Antibody Fv designs against ribosomal protein bS16c

The starting design was an antibody Fv modelled against the eukaryotic small ribosomal subunit protein bS16c, with its loops lying over a strand and the neighbouring helices. The structures were predictions, and every change in binding was computed from them, not measured.

Target sequence: MIKLRLKKYGRKGQPCYRIVAMDSRTKRDGRSLEELGFYNPMTDETHLKIKPIITWLKQGAQPSETVTNIFTKAKIFDQL

Starting design: VH: EVQLVQSGAEVKKPGSSVKVSCKASGGGDYVYIISWVRQAPGQGLEWMGGIMIHFGTANYAQKFQGRVTITADESTSTAYMELSSLRSEDTAVYYCARANMLTHSLKIWGQGTLVTVSS VL: NFMLTQPHSVSESPGKTVTISCTRSSGSIRSNNVYWYQQRPGSAPTTVIYRNGYRASGVPDRFSGSIDSSSNSASLTISGLKTEDEADYYCQSYDDSVNAVVFGGGTKLTVL

Computed backbone of the complex, before any changes:
Amino acid sequence: MIKLRLKKYGRKGQPCYRIVAMDSRTKRDGRSLEELGFYNPMTDETHLKIKPIITWLKQGAQPSETVTNIFTKAKIFDQL
Amino acid sequence: EVQLVQSGAEVKKPGSSVKVSCKASGGGDYVYIISWVRQAPGQGLEWMGGIMIHFGTANYAQKFQGRVTITADESTSTAYMELSSLRSEDTAVYYCARANMLTHSLKIWGQGTLVTVSS
Amino acid sequence: NFMLTQPHSVSESPGKTVTISCTRSSGSIRSNNVYWYQQRPGSAPTTVIYRNGYRASGVPDRFSGSIDSSSNSASLTISGLKTEDEADYYCQSYDDSVNAVVFGGGTKLTVL
Repeated sequence: MIKLRLKKYGRKGQPCYRIVAMDSRTKRDGRSLEELGFYNPMTDETHLKIKPIITWLKQGAQPSETVTNIFTKAKIFDQL
Repeated sequence: EVQLVQSGAEVKKPGSSVKVSCKASGGGDYVYIISWVRQAPGQGLEWMGGIMIHFGTANYAQKFQGRVTITADESTSTAYMELSSLRSEDTAVYYCARANMLTHSLKIWGQGTLVTVSS
Repeated sequence: NFMLTQPHSVSESPGKTVTISCTRSSGSIRSNNVYWYQQRPGSAPTTVIYRNGYRASGVPDRFSGSIDSSSNSASLTISGLKTEDEADYYCQSYDDSVNAVVFGGGTKLTVL
């Protein structure tokens, strides 16, 4: 099962996140299949690769709760 | 790295139309909203509308509904703003800016395009 | 539809502190984040504050942003004023009810 989730980057107190596609059998720190964008809550920056995201979602990839909220605000599901 | 480059200044007659282009470079596959903001001489910023460049879905400020058309060409990463039935009060600098999809903050601005409407 | 109201102009001496207000006419100022832009003559605006109080990259510490729910307003505060701070300043928010960006009317800051 493929999941779409955040992977944490950055320093303590200044987190930055990548949105990634990952196999659910992969360990928490394991290699991602594809980078789909990033989210920086400190700077309010959100960057999304729309075409890969749509492709993974159509193939049944499961976004985490946080990624679901991001995609909902960005109207990603409206494009399915 | 991301830049917005706009088309050059234009002089137009009342009753005509103008079409301003805004080409985005950089940014890769990321989704963009390109907003259009104008500023008449000595006046404040006025949002006209915006477009999700990859979806072609446009929103318009109510004041400009029916006179403005915002379009995009995804293959060239270019947005267009066309304002019709020009009047002298449409004389302004027209900016494009890249807006955040979630917050609608306008972080990256084009250089501006002066449109002068005179008889 | 709501409006954002700013004073038309403010002025203060170098080294002093100025506060520029941005009052929302209806609905809560906290419904959406407030952004602040600086514009010098002949130039495009640049962001100085996002998300109510976060400074943009390269913006000096003397710039700060805040929200006051009781007055339904946002504020941009510039301490230790310098002559290079002389510019126009705009607040911006978003109106979800009409899917529209809303700018304040702008404030001309003069440093005497």

HC and LC mark the binder's heavy and light chains, and numbering is sequential along each chain. In CDR-H1, HC V31 made a backbone hydrogen bond with target L48, while HC Y30 lay along target H47, L48 and K49. CDR-H2 rested on target I50 and Q79. In CDR-H3, HC M101 and L102 met target T46, I70, K73 and A74, HC N100 bonded to the backbone of target D44, and HC K107 formed a salt bridge with target E45. LC Y35 hydrogen-bonded to target D44, and LC R51 to the backbone of target P41.

1. HC N100→T and HC M101→G, both in CDR-H3, lowered predicted affinity relative to the start. The asparagine had bonded to the backbone of target D44, and the methionine had rested on target A74. The variant could not be placed reliably, so its contacts were unknown, and the starting design was kept.

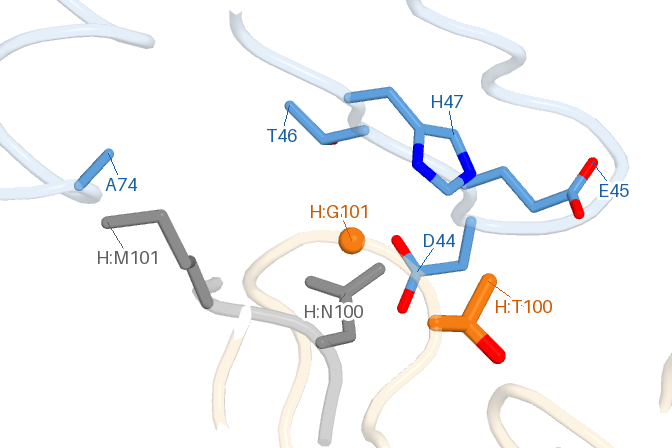
HC N100→T and M101→G laid onto the earlier pose near target D44, T46 and A74, with old side chains gray, new ones orange and target residues blue. These views use one predicted model apiece and draw its polar contacts as dashes; the description keeps to bonds found in a majority of the models.

2. With HC Y30→D in CDR-H1 and LC N99→D in CDR-L3, predicted affinity stayed about level. HC D30 hydrogen-bonded to target H47 but gave up the tyrosine's packing against target L48 and K49. LC D99 turned a glancing contact with target K75 into a salt bridge. The polar gains may have offset the lost packing. Neither mutation was carried forward.

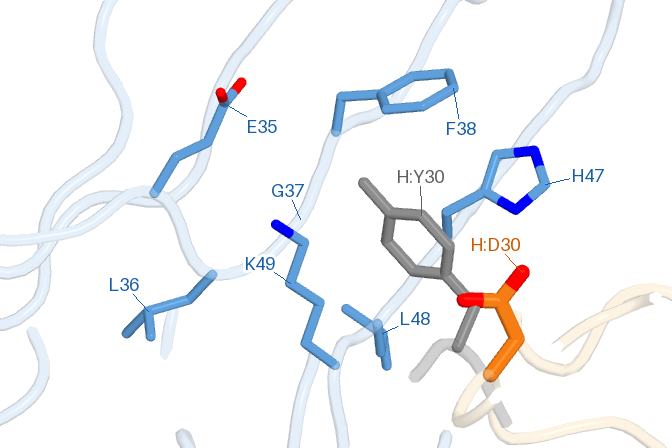
HC Y30→D beside target H47, L48 and K49.

3. Pairing HC N100→G with LC Y54→S in CDR-L2 gave a poorer predicted binder. Glycine has no side chain to reach the backbone of target D44, whereas LC Y54 had made no consistent contact. That pointed toward the HC mutation, though no dependable pose was available to check it.

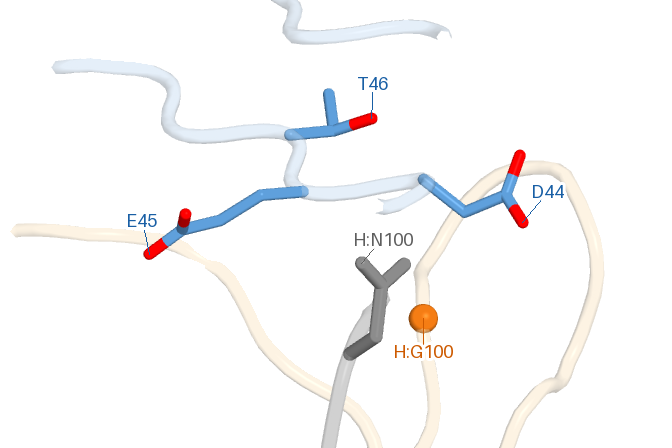
HC N100→G with target D44, E45 and T46.

4. HC N100→Y with LC Y54→V was predicted to diminish binding. A bulky ring probably could not reproduce the small amide's hydrogen bond to target D44. The variant's placement was uncertain, and the effects of the two mutations could not be separated.

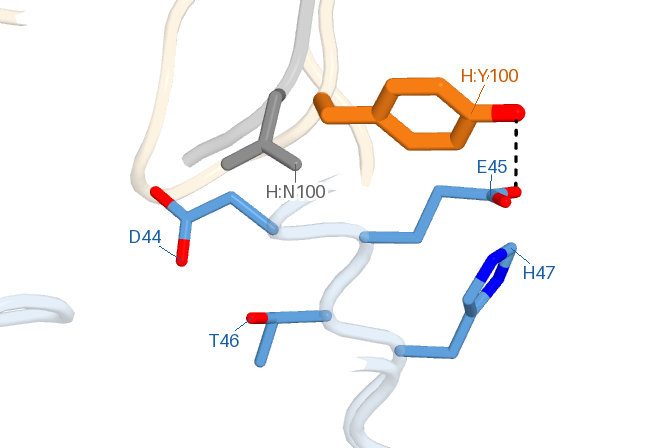
HC N100→Y alongside target D44 through H47.

5. After HC L102→F in CDR-H3 and LC R51→F in CDR-L2, predicted affinity fell. The leucine had fitted among target T46, I70 and K73, and the arginine had bonded to the backbone of target P41. Phenylalanine might crowd the first site, and its side chain cannot donate a hydrogen bond at the second, but the pose was too doubtful to confirm either cause.

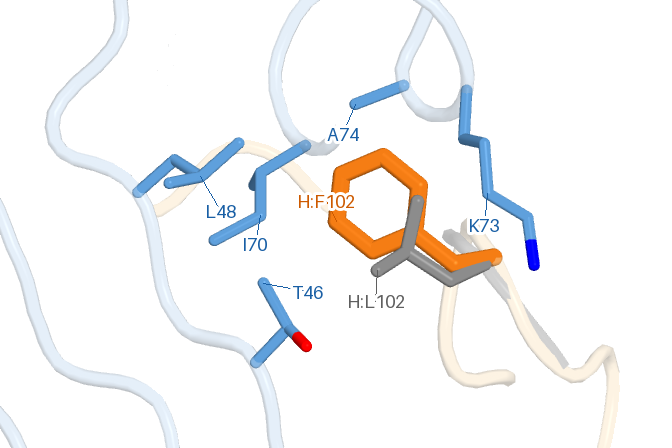
HC L102→F laid onto the earlier pose, among target T46, L48, I70, K73 and A74.

6. HC N100→T alone made a poorer predicted binder than the start, again without a trustworthy pose. Threonine is polar, but it is shorter and branched near the backbone, so it plausibly missed the bond to target D44. This mutation was enough to cause a loss, which left the role of HC M101→G in design 1 unresolved.

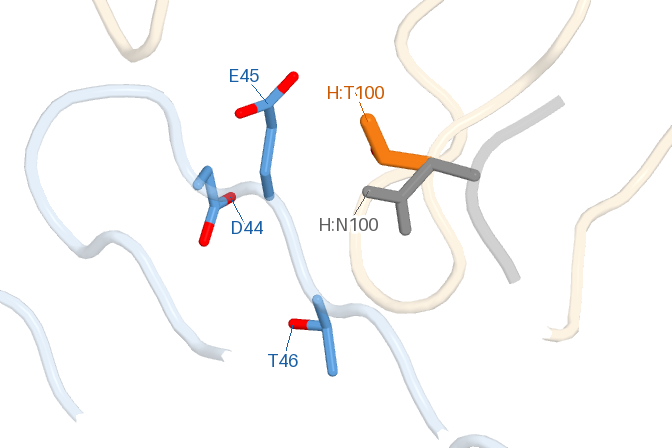
HC N100→T next to target D44, E45 and T46.

7. HC Y30→E and HC N100→M together were predicted to diminish binding. They removed the ring lying along target H47 to K49 and the amide facing target D44. No reliable new contacts could be read, but the result fitted the other replacements of HC N100, suggesting a need for asparagine's particular reach and polarity.

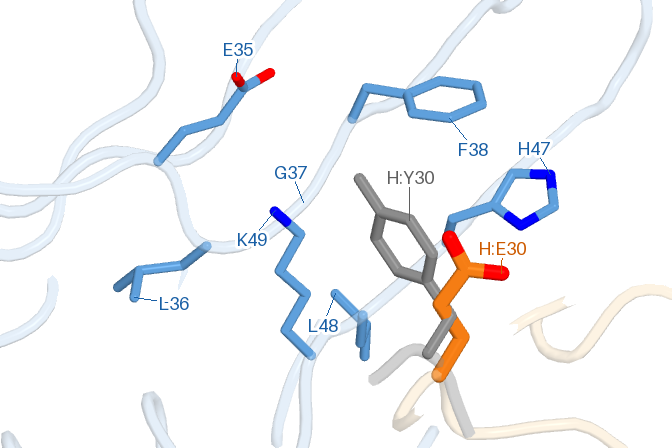
HC Y30→E near target H47, L48 and K49.

8. HC F55→P in CDR-H2 left predicted affinity essentially unchanged. Proline kept the contact with target Q79 and lost the one with target I50, so the aromatic ring seemed to contribute little there. The start remained the best design so far.

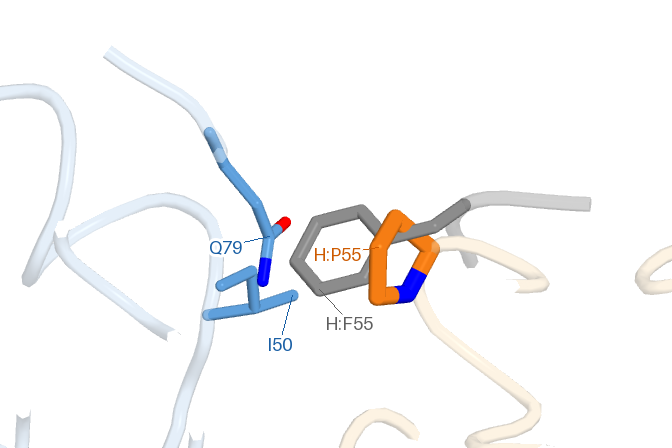
HC F55→P with target I50 and Q79.

9. With HC M52→F in CDR-H2 and LC Y50→I in the framework, predicted affinity rose. The methionine had only grazed target A74, whereas phenylalanine lay against target A74 and K75. LC I50 packed against target D44, replacing the tyrosine's faint contact with target T43. Either closer fit could have helped, and both mutations were carried forward.

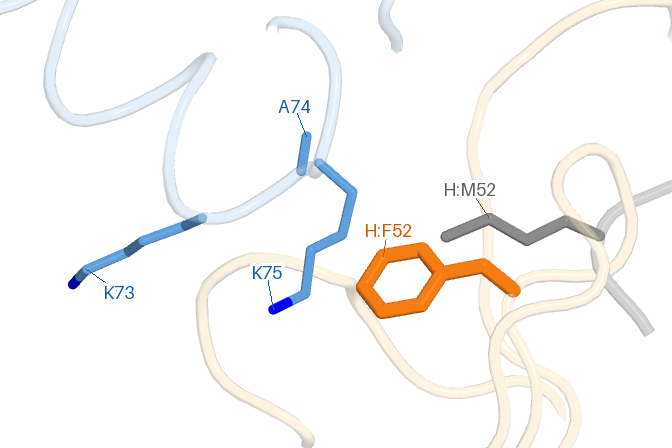
HC M52→F beside target K73, A74 and K75.

10. HC T103→L in CDR-H3 was a poorer predicted binder than design 9. In that design the threonine hydrogen-bonded to target D44, while leucine merely leaned against it. Replacing a polar partner of an acidic residue with hydrocarbon probably accounted for the loss.

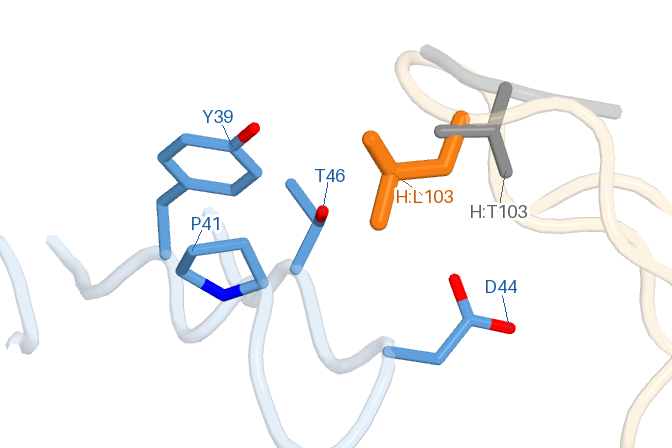
HC T103→L among target Y39, P41, D44 and T46.

11. LC Y35→H in CDR-L1, combined with LC R51→W, made predicted affinity fall sharply. The original residues had supplied both packing and hydrogen bonds, the tyrosine at target D44 and the arginine at target P41. Histidine may have been too short and tryptophan too bulky, although the variant had no reliable placement to show this.

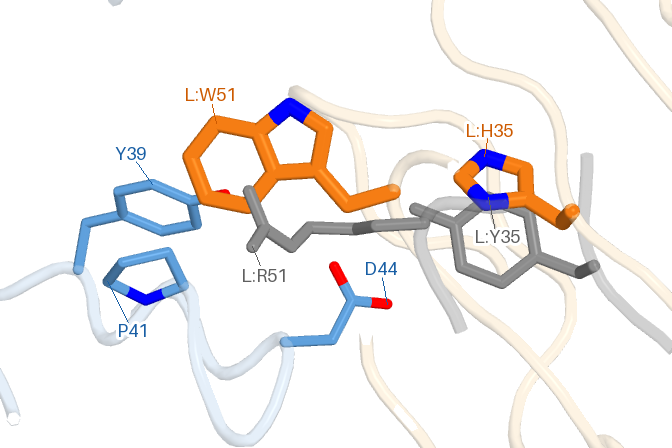
LC Y35→H and R51→W with target Y39, P41 and D44.

12. HC F52→E and HC H54→F, both in CDR-H2, were predicted to diminish binding. Glutamate held no steady contact where the ring had covered target A74 and K75, and HC M101 lost its packing against target T46 and L48. HC F54 reached target I50 and K51, which the histidine had not steadily done in design 9, but this apparently did not compensate.

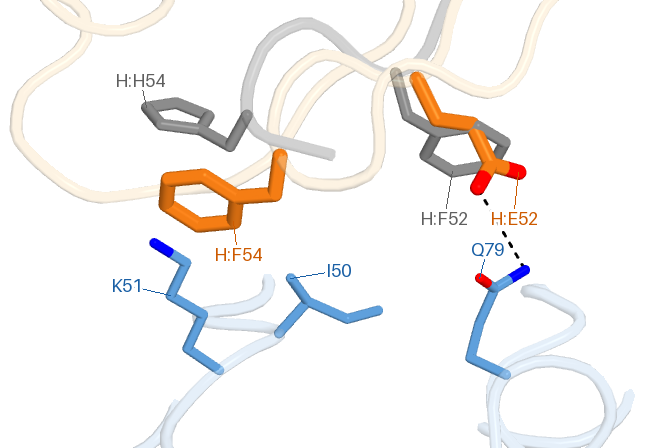
HC F52→E and H54→F near target I50, K51 and Q79, with the old binder laid onto the new pose.

13. LC I50→S plus LC R51→I lowered predicted affinity. Serine scarcely reached target D44, and LC I51 packed against target P41 and D44 without the arginine's hydrogen bond. LC Y35 also lost its hold on target D44, though HC N100 gained a bond to that residue. A looser LC fit around the aspartate was a plausible cause.

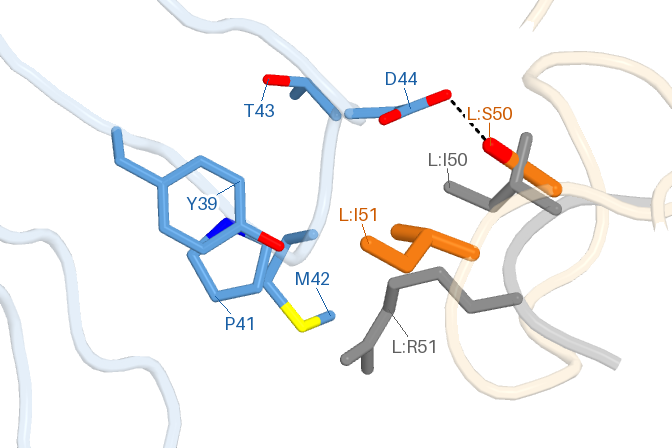
LC I50→S and R51→I beside target Y39 and P41 through D44.

14. HC F55→N with HC L102→I produced no clear change in predicted binding. Asparagine bonded to the backbone of target K75 and still touched target Q79, but left target I50. Isoleucine retained target T46 and I70, while contact with target K73 passed to HC F52. HC H54 gained bonds to target A74 and Q79. These exchanges seemed to balance, and design 9 remained the best design so far.

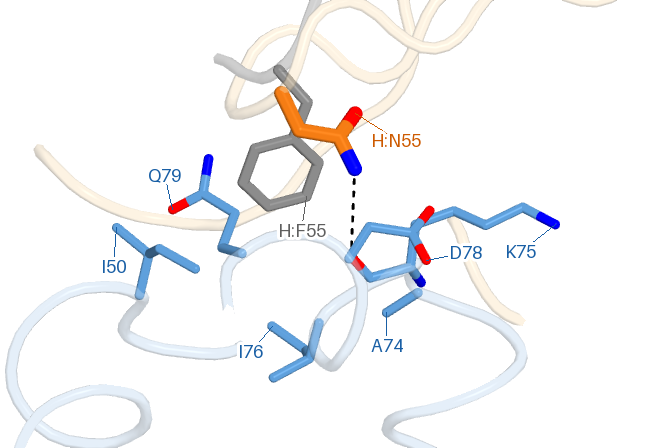
HC F55→N near target I50, A74, K75 and Q79.

15. HC D29→G in CDR-H1 and HC L102→G gave a far poorer predicted binder, with no dependable pose. The aspartate had only brushed target L48 to I50, whereas the leucine had filled the space by target T46, I70 and K73. Lost nonpolar packing was a likely cause, though either glycine could also have loosened its loop.

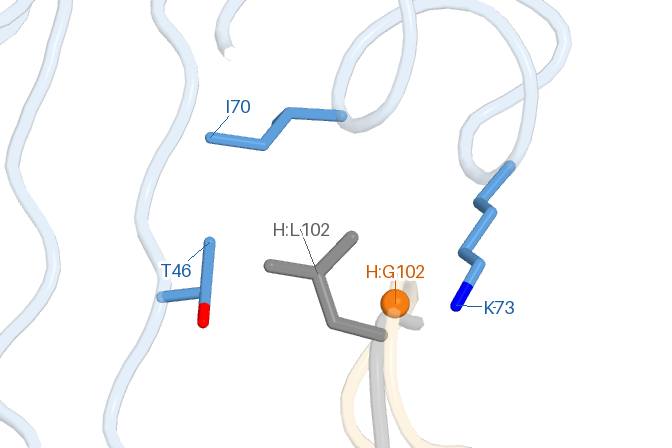
HC L102→G with target T46, I70 and K73.

16. When HC V31→Y was combined with HC T103→E, predicted affinity fell. Tyrosine preserved the backbone pairing with target L48, though not the packing, and bonded to the backbone of target A74. HC F55 gained contact with target I76. Glutamate, however, lost the threonine's bond to target D44 and may have been repelled by its like charge. This agreed with design 10 without ruling out a cost from the tyrosine.

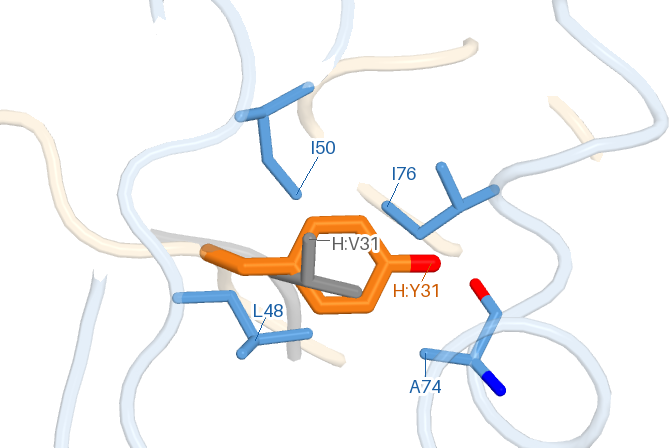
HC V31→Y among target L48, I50, A74 and I76.

17. HC M101→V was predicted to boost binding over design 9 and was carried forward. Valine still met target T46 and A74 but no longer target L48, and LC R51 lost its hydrogen bond to target P41. The contacts therefore did not explain the gain. A compact, less flexible side chain may have steadied CDR-H3.

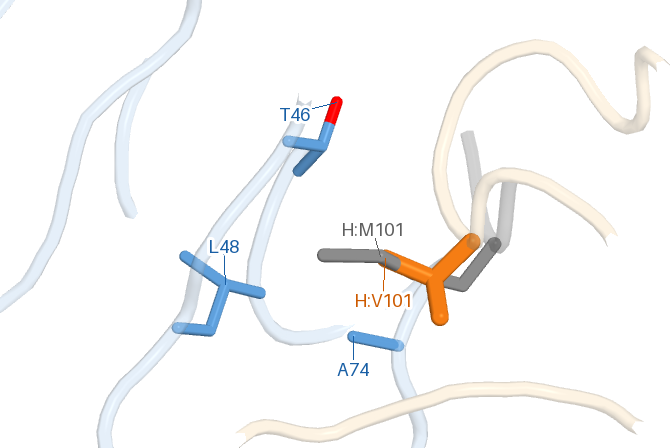
HC M101→V beside target T46, L48 and A74.

18. Adding HC D29→E and HC F55→S to design 17 gave a better predicted binder, and both were kept. Glutamate maintained the backbone hydrogen bond that the aspartate by then made with target I50. Serine only skimmed target K75, D78 and Q79, where the ring had packed against target K75, I76 and Q79. No added contact accounted for the rise, and neither mutation could be credited alone.

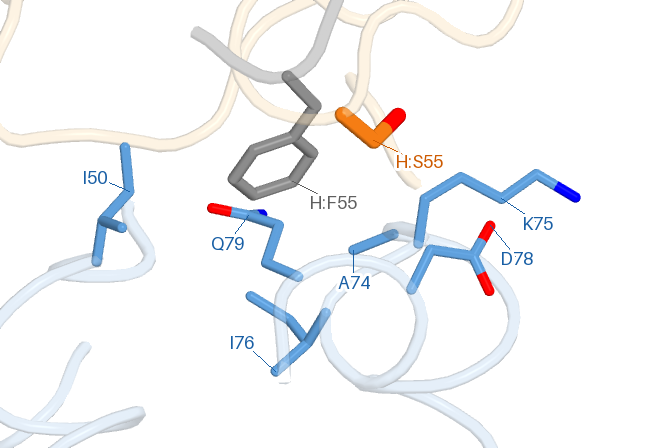
HC F55→S near target K75, I76, D78 and Q79.

Design 18 was the best overall and a far better predicted binder than the start, although confidence in its modelled interface was only moderate. It carried HC D29→E, M52→F, F55→S and M101→V, together with LC Y50→I.

Final design: VH: EVQLVQSGAEVKKPGSSVKVSCKASGGGEYVYIISWVRQAPGQGLEWMGGIFIHSGTANYAQKFQGRVTITADESTSTAYMELSSLRSEDTAVYYCARANVLTHSLKIWGQGTLVTVSS VL: NFMLTQPHSVSESPGKTVTISCTRSSGSIRSNNVYWYQQRPGSAPTTVIIRNGYRASGVPDRFSGSIDSSSNSASLTISGLKTEDEADYYCQSYDDSVNAVVFGGGTKLTVL

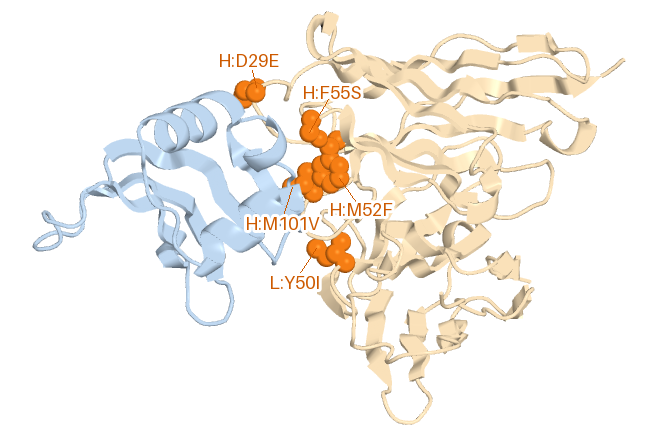
The whole final complex, with the target pale blue, the binder pale orange and the side chains that differ from the start as orange spheres.

Against this target, the predictions favored a close polar fit around target D44. In the final design, HC N100 bonded to its backbone, HC T103, HC S105 and LC Y35 also hydrogen-bonded to it, and HC K107 paired with neighbouring target E45. LC I50, R51 and Y54 covered target P41 to D44. Farther along, HC E29 and V31 paired with target I50 and L48 through their backbones.

Beside that polar site, they favored nonpolar side chains of suitable size: valine at HC 101 against target T46 and A74, leucine or isoleucine at HC 102 against target T46 and I70, and a ring at HC 52 over target A74 and K75. The evidence for HC 52 and 102 came only from paired mutations. HC 55 did not need a ring.

The clearest changes to avoid, by these predictions, were replacing HC N100 and putting a larger nonpolar or acidic residue at HC 103. Designs that altered LC Y35 or R51, placed glutamate at HC 52, or put glycine or phenylalanine at HC 102 were also poorer predicted binders, always with a second mutation present.